# A minibinder at the substrate cleft of dihydrofolate reductase

A phenylalanine lies among leucines and an isoleucine in the cleft of this Bacillales dihydrofolate reductase, forming a greasy patch bordered by basic side chains. Every structure and binding effect described here was computed, and none was measured.

Target sequence: MISFVVAMDQNRVIGKENQLPWHLPADLKHFKKVTTGHTIVMGRKTFESIGRPLPNRRNVVLTRDEQYEAEGCEVVNTIEEVLSIARKEEECFVIGGTEVFMLFWDHVDRLYVTYIDESFEGDTFFPEIDRAEWEIVGVEEGVVDEKNRYRHEFRTYERRETKQSR

Starting minibinder, 89 residues: MSVLEEAREMAEEARRLYEAYKRLGGPASELASRARKLGTKFGYFAYDNDDVPDQEELRRLIDELYGYYDKTMALARRYRREEERRARQ

Folding the sequences together gives this model.
Amino acid sequence: MISFVVAMDQNRVIGKENQLPWHLPADLKHFKKVTTGHTIVMGRKTFESIGRPLPNRRNVVLTRDEQYEAEGCEVVNTIEEVLSIARKEEECFVIGGTEVFMLFWDHVDRLYVTYIDESFEGDTFFPEIDRAEWEIVGVEEGVVDEKNRYRHEFRTYERRETKQSR
Amino acid sequence: MSVLEEAREMAEEARRLYEAYKRLGGPASELASRARKLGTKFGYFAYDNDDVPDQEELRRLIDELYGYYDKTMALARRYRREEERRARQ
Repeated sequence: MISFVVAMDQNRVIGKENQLPWHLPADLKHFKKVTTGHTIVMGRKTFESIGRPLPNRRNVVLTRDEQYEAEGCEVVNTIEEVLSIARKEEECFVIGGTEVFMLFWDHVDRLYVTYIDESFEGDTFFPEIDRAEWEIVGVEEGVVDEKNRYRHEFRTYERRETKQSR
Repeated sequence: MSVLEEAREMAEEARRLYEAYKRLGGPASELASRARKLGTKFGYFAYDNDDVPDQEELRRLIDELYGYYDKTMALARRYRREEERRARQ
């Protein structure tokens, strides 16, 4: 099964210049909690932004550059390689960027969305989540404090069964 | 101070530097971008790591930040003083 993990603002902004527009430690902790013990799939720019393979996860980098190497990661060059991994696993997480989300949009069964109740400047966006296609199955309100300054919540969406045949 | 506590402090420092550079604008935009990039790396190091963090990796990130630190703080202070002076007018 393929899932997405993403944080976005009021306008579905997910990034600016290949970085997160916000500082929100609680989102990083939630990301770790959701993905630990699983496979994570990311584009090259997302991996380079993180700067290292993330521990206790199978780190997969999807890139068209057949000569690209990333220590501690598996590098794959086709969507089919990722789909082959996902068929063998209970849950496989796509974590970005935008191009990789779009490549897997018709394959994704579940969205883990951090909704940040703020508006940021950004140049990259998450697709509109159509409630005719997606059901909210969980919502957890995030804690706002000195280090987590934006109101936020963790939403879980599941694709309605009729779309999974695509 | 533990490695993770230091990384958390560096993530907050990078955030403050980003905000200062963003406010300065113009020539400081590249420095703002740099502070943002390092802040992201410090964040994952600080909040998405295991019980045995890679101390050498943290040292490399800290060394990279300090290569820009004095320059960025001087620019941030200069623009903060200019903002205060304009507010008094």

In the starting model, the binder's helix 2 set Y44 against target L28, F31, I50 and L54. The following loop reached the basic rim, while helix 1 met target H23. Each candidate was built on the baseline, the best design so far, and compared with it. Mutations always refer to the binder.

## The loop at the basic rim

Y47F+N49Q ranked far lower than the start. Binder Y47 had rested on target P25, L28 and K29, and N49 had hydrogen-bonded to target K32 through the backbone. The candidate could not be placed reliably, leaving the lost hydroxyl and the longer amide equally suspect.

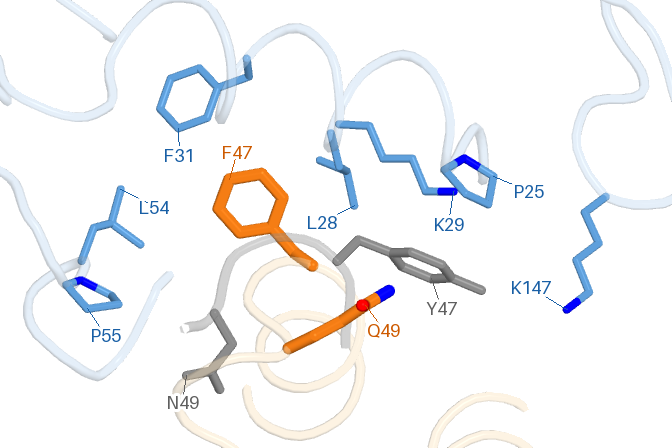
Y47F+N49Q near target P25, L28 and K29, with old side chains gray, new ones orange and target residues blue. Throughout, dashed lines are the polar contacts of just the one model drawn; only those that persist from model to model count as bonds in the text.

E12F+Y47H+D48E was predicted to be very harmful. Binder E12 had hydrogen-bonded to target H23, and D48 had formed a salt bridge with target R57. Phenylalanine cannot make that hydrogen bond, and histidine offers less hydrophobic surface than tyrosine, but no dependable pose emerged to test either explanation.

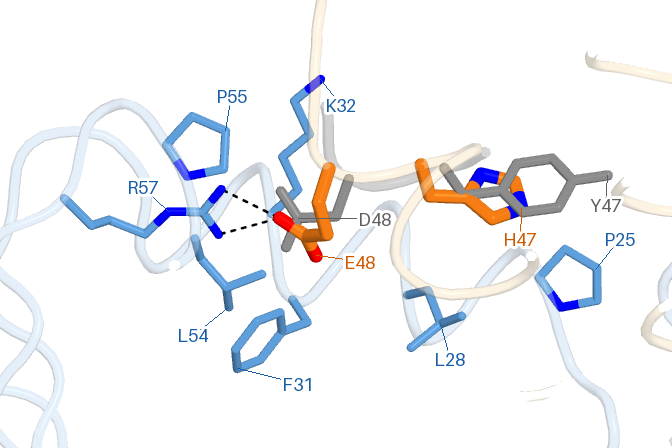
D48E and Y47H with target P25, L28, K32 and R57.

N49G+D50A also ranked far lower, with an uncertain placement. Beyond the backbone bond from N49, the only contacts at stake were D50 brushing target P55 and N56. Glycine may have loosened the loop, and alanine removed an acid near a basic surface.

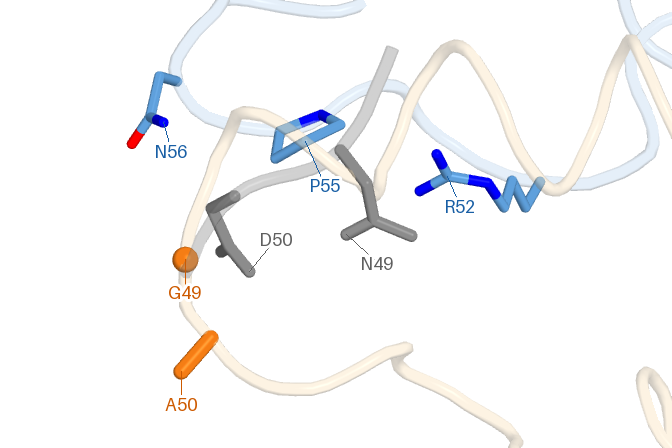
N49G+D50A laid onto the earlier pose, near target R52, P55 and N56.

S29R+D48E ranked higher and became the baseline. Neither side chain at binder position 29 held a lasting contact. The longer E48 kept the bridge to target R57 and the contacts with K32 and L54, and added P55. The pose shifted too: binder E12 and R15 left target H23, E6 paired with target R52, and T40 gained contact with target L20, including a backbone hydrogen bond. Glutamate's reach may have helped, though it was not tested alone.

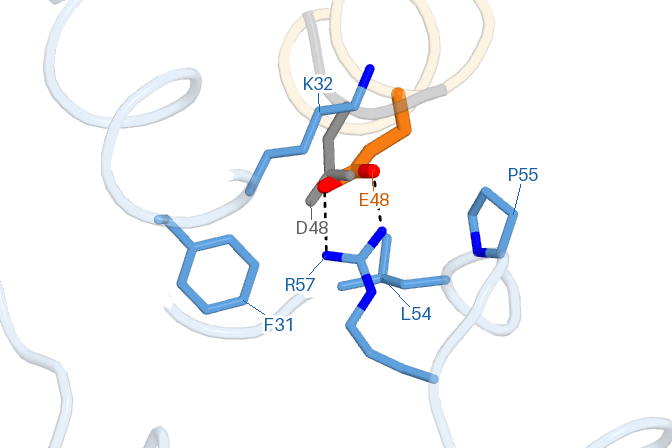
D48E among target F31, K32, L54, P55 and R57.

## The flanking helices

E9A+M10R+R59E ranked far below this new baseline and gave no trustworthy pose. Binder E9 and M10 had lacked stable target contacts, and R59 had only grazed target K147, so the interface offered little explanation.

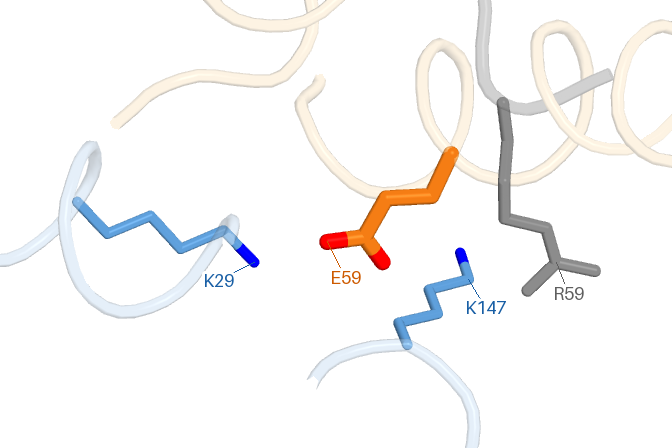
R59E laid onto the earlier pose, near target K29 and K147.

For M10R+P27S+Y66F, the predicted effect was strongly harmful. Binder Y66 had leaned on target H23, but F66 did not. Bonds to target R52, E17 and L20 disappeared, while binder R15 returned to H23, close to the like charge of target R149. Positions 10 and 27 stayed off the interface. M10R was common to this candidate and the previous one, so it may have disturbed the helical bundle.

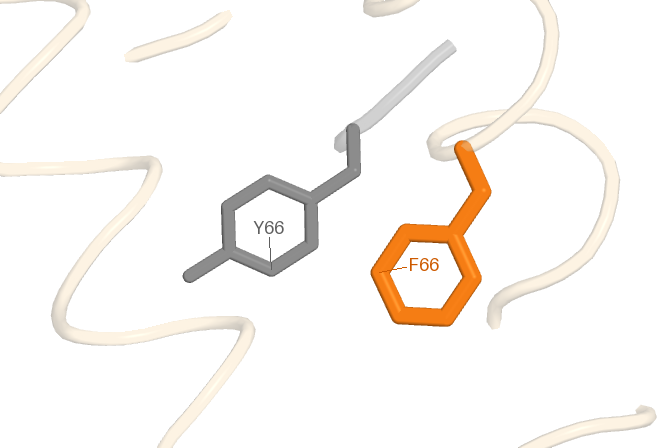
Y66F, with the old binder laid onto the new pose and no target residue near enough to draw.

## The hydrophobic patch and its borders

K37R+Y44I+E48R ranked much lower, with no reliable placement. Binder K37 had lain against target Q19, and Y44 now spanned target L20, L28, F31, I50 and L54. Isoleucine probably covered that patch poorly, and arginine at 48 would face a like charge in target R57.

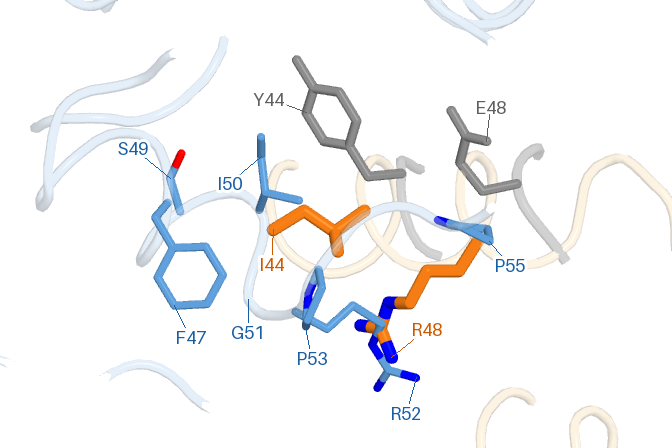
Y44I and E48R laid onto the earlier pose, near target I50, R52 and P55.

Y44L+E48Q+Y66V was likewise predicted to do great harm. It replaced the rings touching the patch and target H23 with smaller aliphatic groups, and neutralized the partner of target R57. With the pose unresolved, these losses could not be separated.

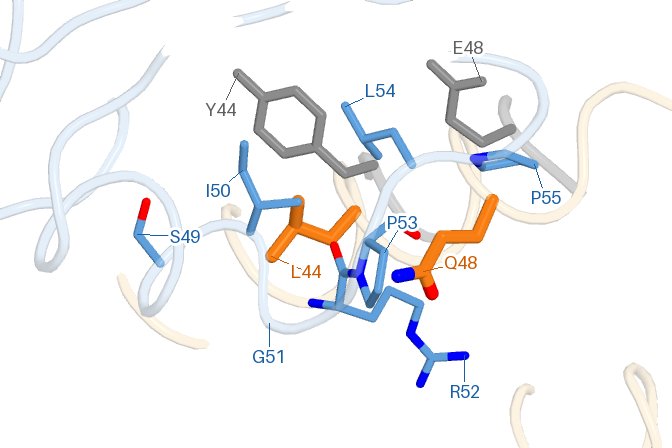
Y44L and E48Q laid onto the earlier pose, near target I50, R52 and L54.

E30D+Y66F was predicted to be harmless, ranking about level, and was not kept. Binder position 30 had no persistent contact either way. Here F66 stayed against target H23, suggesting that the ring could manage without its hydroxyl.

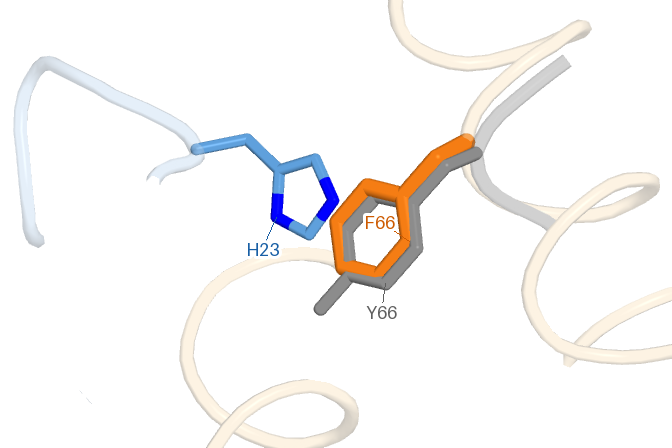
Y66F beside target H23.

K37H+Y66G+D70W fell far down the ranking and could not be positioned with confidence. Glycine removed the ring beside target H23 and can weaken a helix, while tryptophan replaced the acid paired with target R149. Histidine also altered the side chain lying along target Q19.

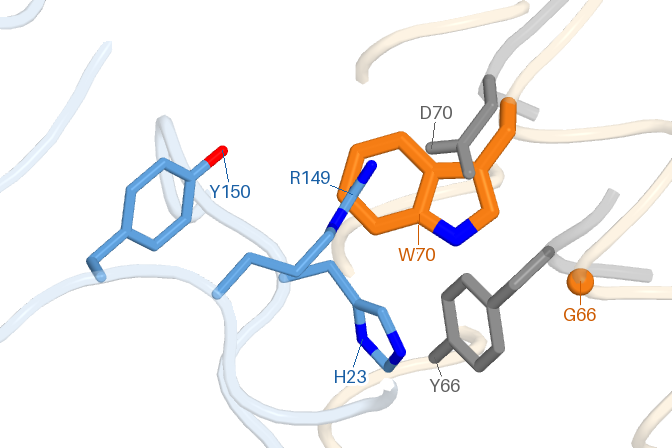
D70W and Y66G laid onto the earlier pose, near target H23, R149 and Y150.

Y44M+E48L ranked far lower. Binder M44 reached only target L28 and I50, giving up L20, F31 and L54. L48 touched target F31, K32 and L54 and made a backbone hydrogen bond to R57, but the salt bridge was gone. Extra hydrophobic contact apparently could not replace the ring and charge together.

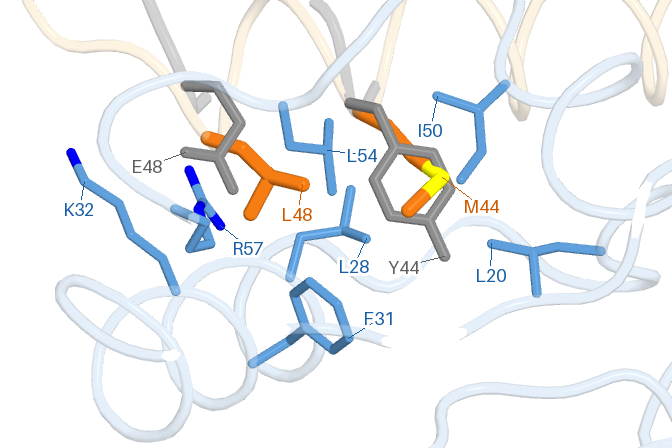
E48L and Y44M with target L20, L28, F31, K32, I50, L54 and R57.

K37T+Y44M was predicted to be harmful. Binder T37 still met target Q19, whereas M44 held target F31, I50 and L54 but missed L20 and L28. Binder T40 also lost target S49, and a new bridge from R29 to target E17 did not rescue the candidate. In both models, methionine covered only part of the tyrosine's footprint.

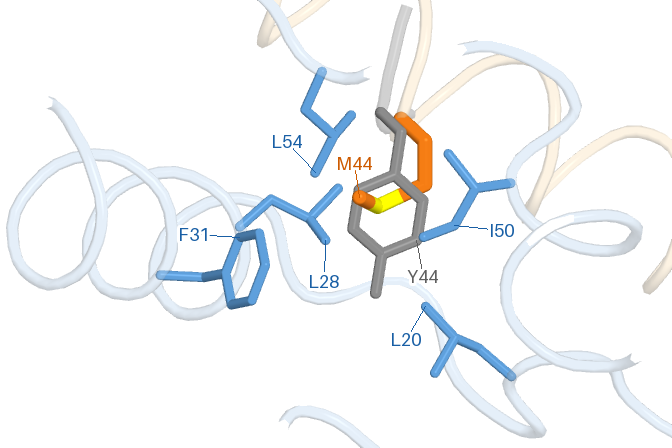
Y44M against target L20, L28, F31, I50 and L54.

T40S+N49L ranked lower. Binder S40 preserved the hydrogen bond to the target L20 backbone and the contact with Q19, but no longer nestled against L20 or S49. Binder Y44 lost target L54 as well. Since position 49 made no regular contact before or after, threonine's missing methyl was the likelier cause.

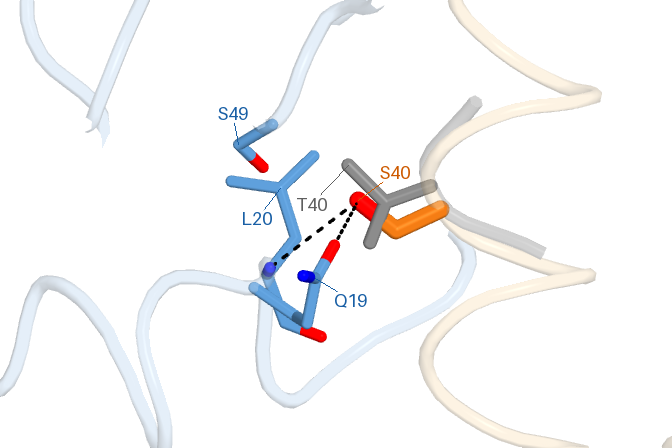
T40S beside target Q19, L20 and S49.

T40S+K41H ranked far lower and yielded no credible pose. The same methyl was removed, and binder K41, which had only skimmed target S49 and I50, became a shorter, stiffer histidine. The larger drop hinted at an added cost from that change.

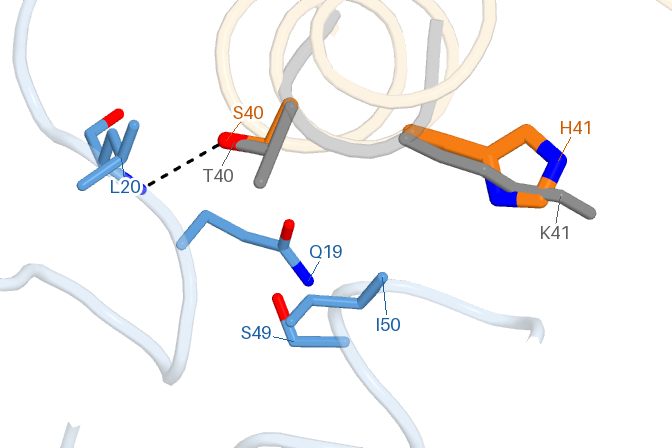
T40S+K41H near target Q19, L20, S49 and I50.

Y44W+D70P was predicted to be severely harmful, again with a doubtful placement. Tryptophan may have crowded the patch that tyrosine had filled. However, proline both removed the bridge to target R149 and probably distorted helix 3, so the larger ring was not fairly tested.

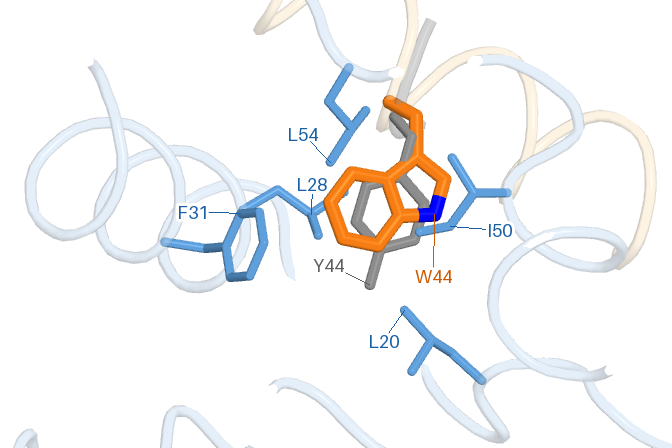
Y44W among target L20, L28, F31, I50 and L54.

## Around the histidine and the charged periphery

E30D+R59E+Y66F was predicted to be helpful and became the baseline. Binder F66 retained target H23, and D30 remained uninvolved. Because E30D+Y66F alone had been neutral, the gain pointed to R59E in this background. E59 made no enduring contact, but replacing an arginine near target K147 plausibly eased repulsion. The earlier drop with E9A+M10R+R59E therefore probably came from its helix 1 mutations.

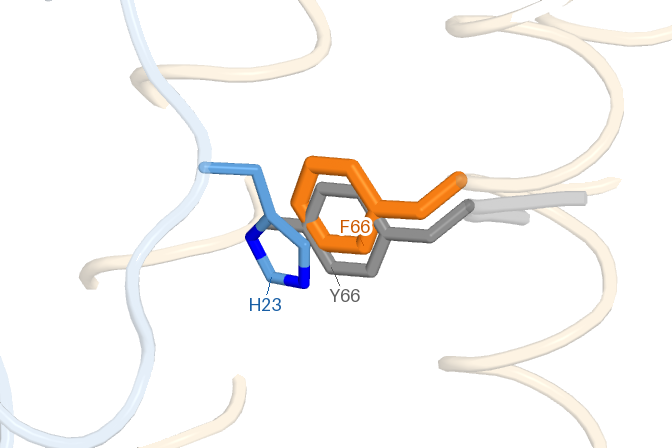
Y66F next to target H23.

Y47F+Y69Q ranked lower. Binder F47 kept target P25, L28 and K29 but lost the H23 contact that tyrosine had by then acquired. Q69 gave up a faint touch on target L20 and P21, and binder T40 no longer pressed against L20. Either tyrosine might have been steadying this edge.

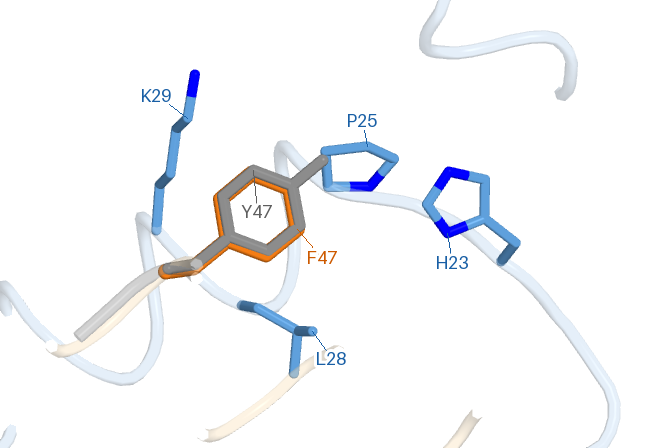
Y47F with target H23, P25, L28 and K29.

L24R+P27S+A32E ranked higher and was kept. Binder positions 24 and 27 had no settled target contacts, and E32 came near target E121, an unpromising like charge. Binder Y47 gained a backbone hydrogen bond to target K32, and Y69 met target H23. Meanwhile binder F45, Y47 and E48 lost target R52, H23 and L54, respectively. These trades did not clearly explain the gain or single out a mutation.

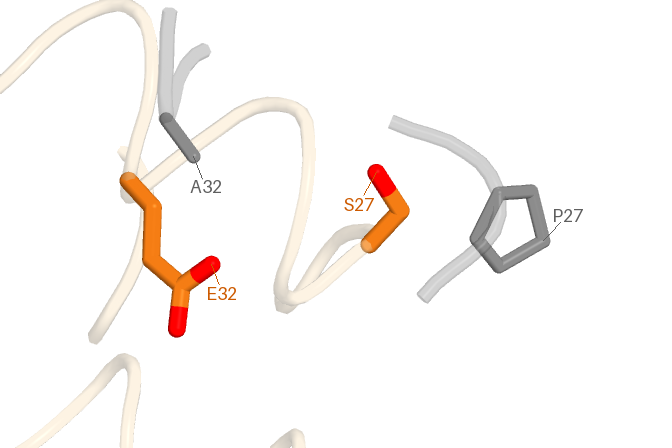
A32E and P27S, with no target residue close enough to show.

## The whole interface

That last candidate was the best overall, ranking far above the start with a confidently predicted interface. It carried L24R+P27S+S29R+E30D+A32E+D48E+R59E+Y66F.

Final sequence: MSVLEEAREMAEEARRLYEAYKRRGGSARDLESRARKLGTKFGYFAYENDDVPDQEELERLIDELFGYYDKTMALARRYRREEERRARQ

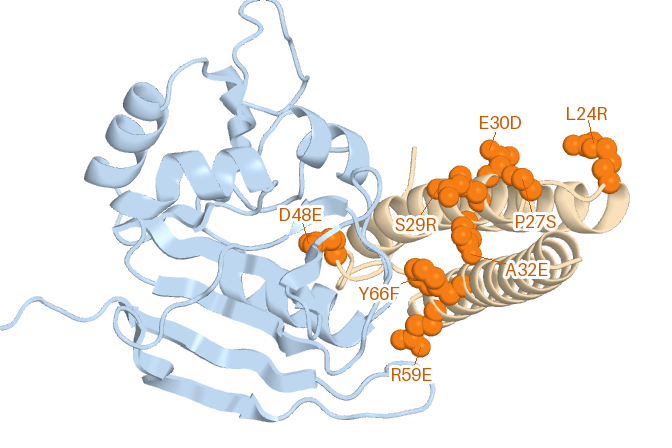
The final complex, with the target pale blue, the binder pale orange and side chains that differ from the start as orange spheres.

The predictions favored a hydrophobic center on the binder: tyrosine at 44 across target L20, L28, F31, I50 and L54, and tyrosine at 47 along target P25, L28 and K29. Threonine at 40 supplied both a hydroxyl and a methyl beside target Q19 and L20. At 66, either tyrosine or phenylalanine suited target H23, which binder Y69 also touched.

Around that center, the models favored acids facing the target's basic rim. Binder E48 paired with target R57, D50 with K32, D63 with K147 and D70 with R149, and glutamate was preferred to arginine at binder position 59. The target's acidic spots took the opposite charge, with binder R36 bridging to E17 and R80 to E121.

The predictions argued against non-aromatic replacements at 44, loss of the acid at 48, serine at 40, arginine at 10, and glycine or proline in helix 3. Each of those was tested alongside other mutations, so these cautions remain inferences.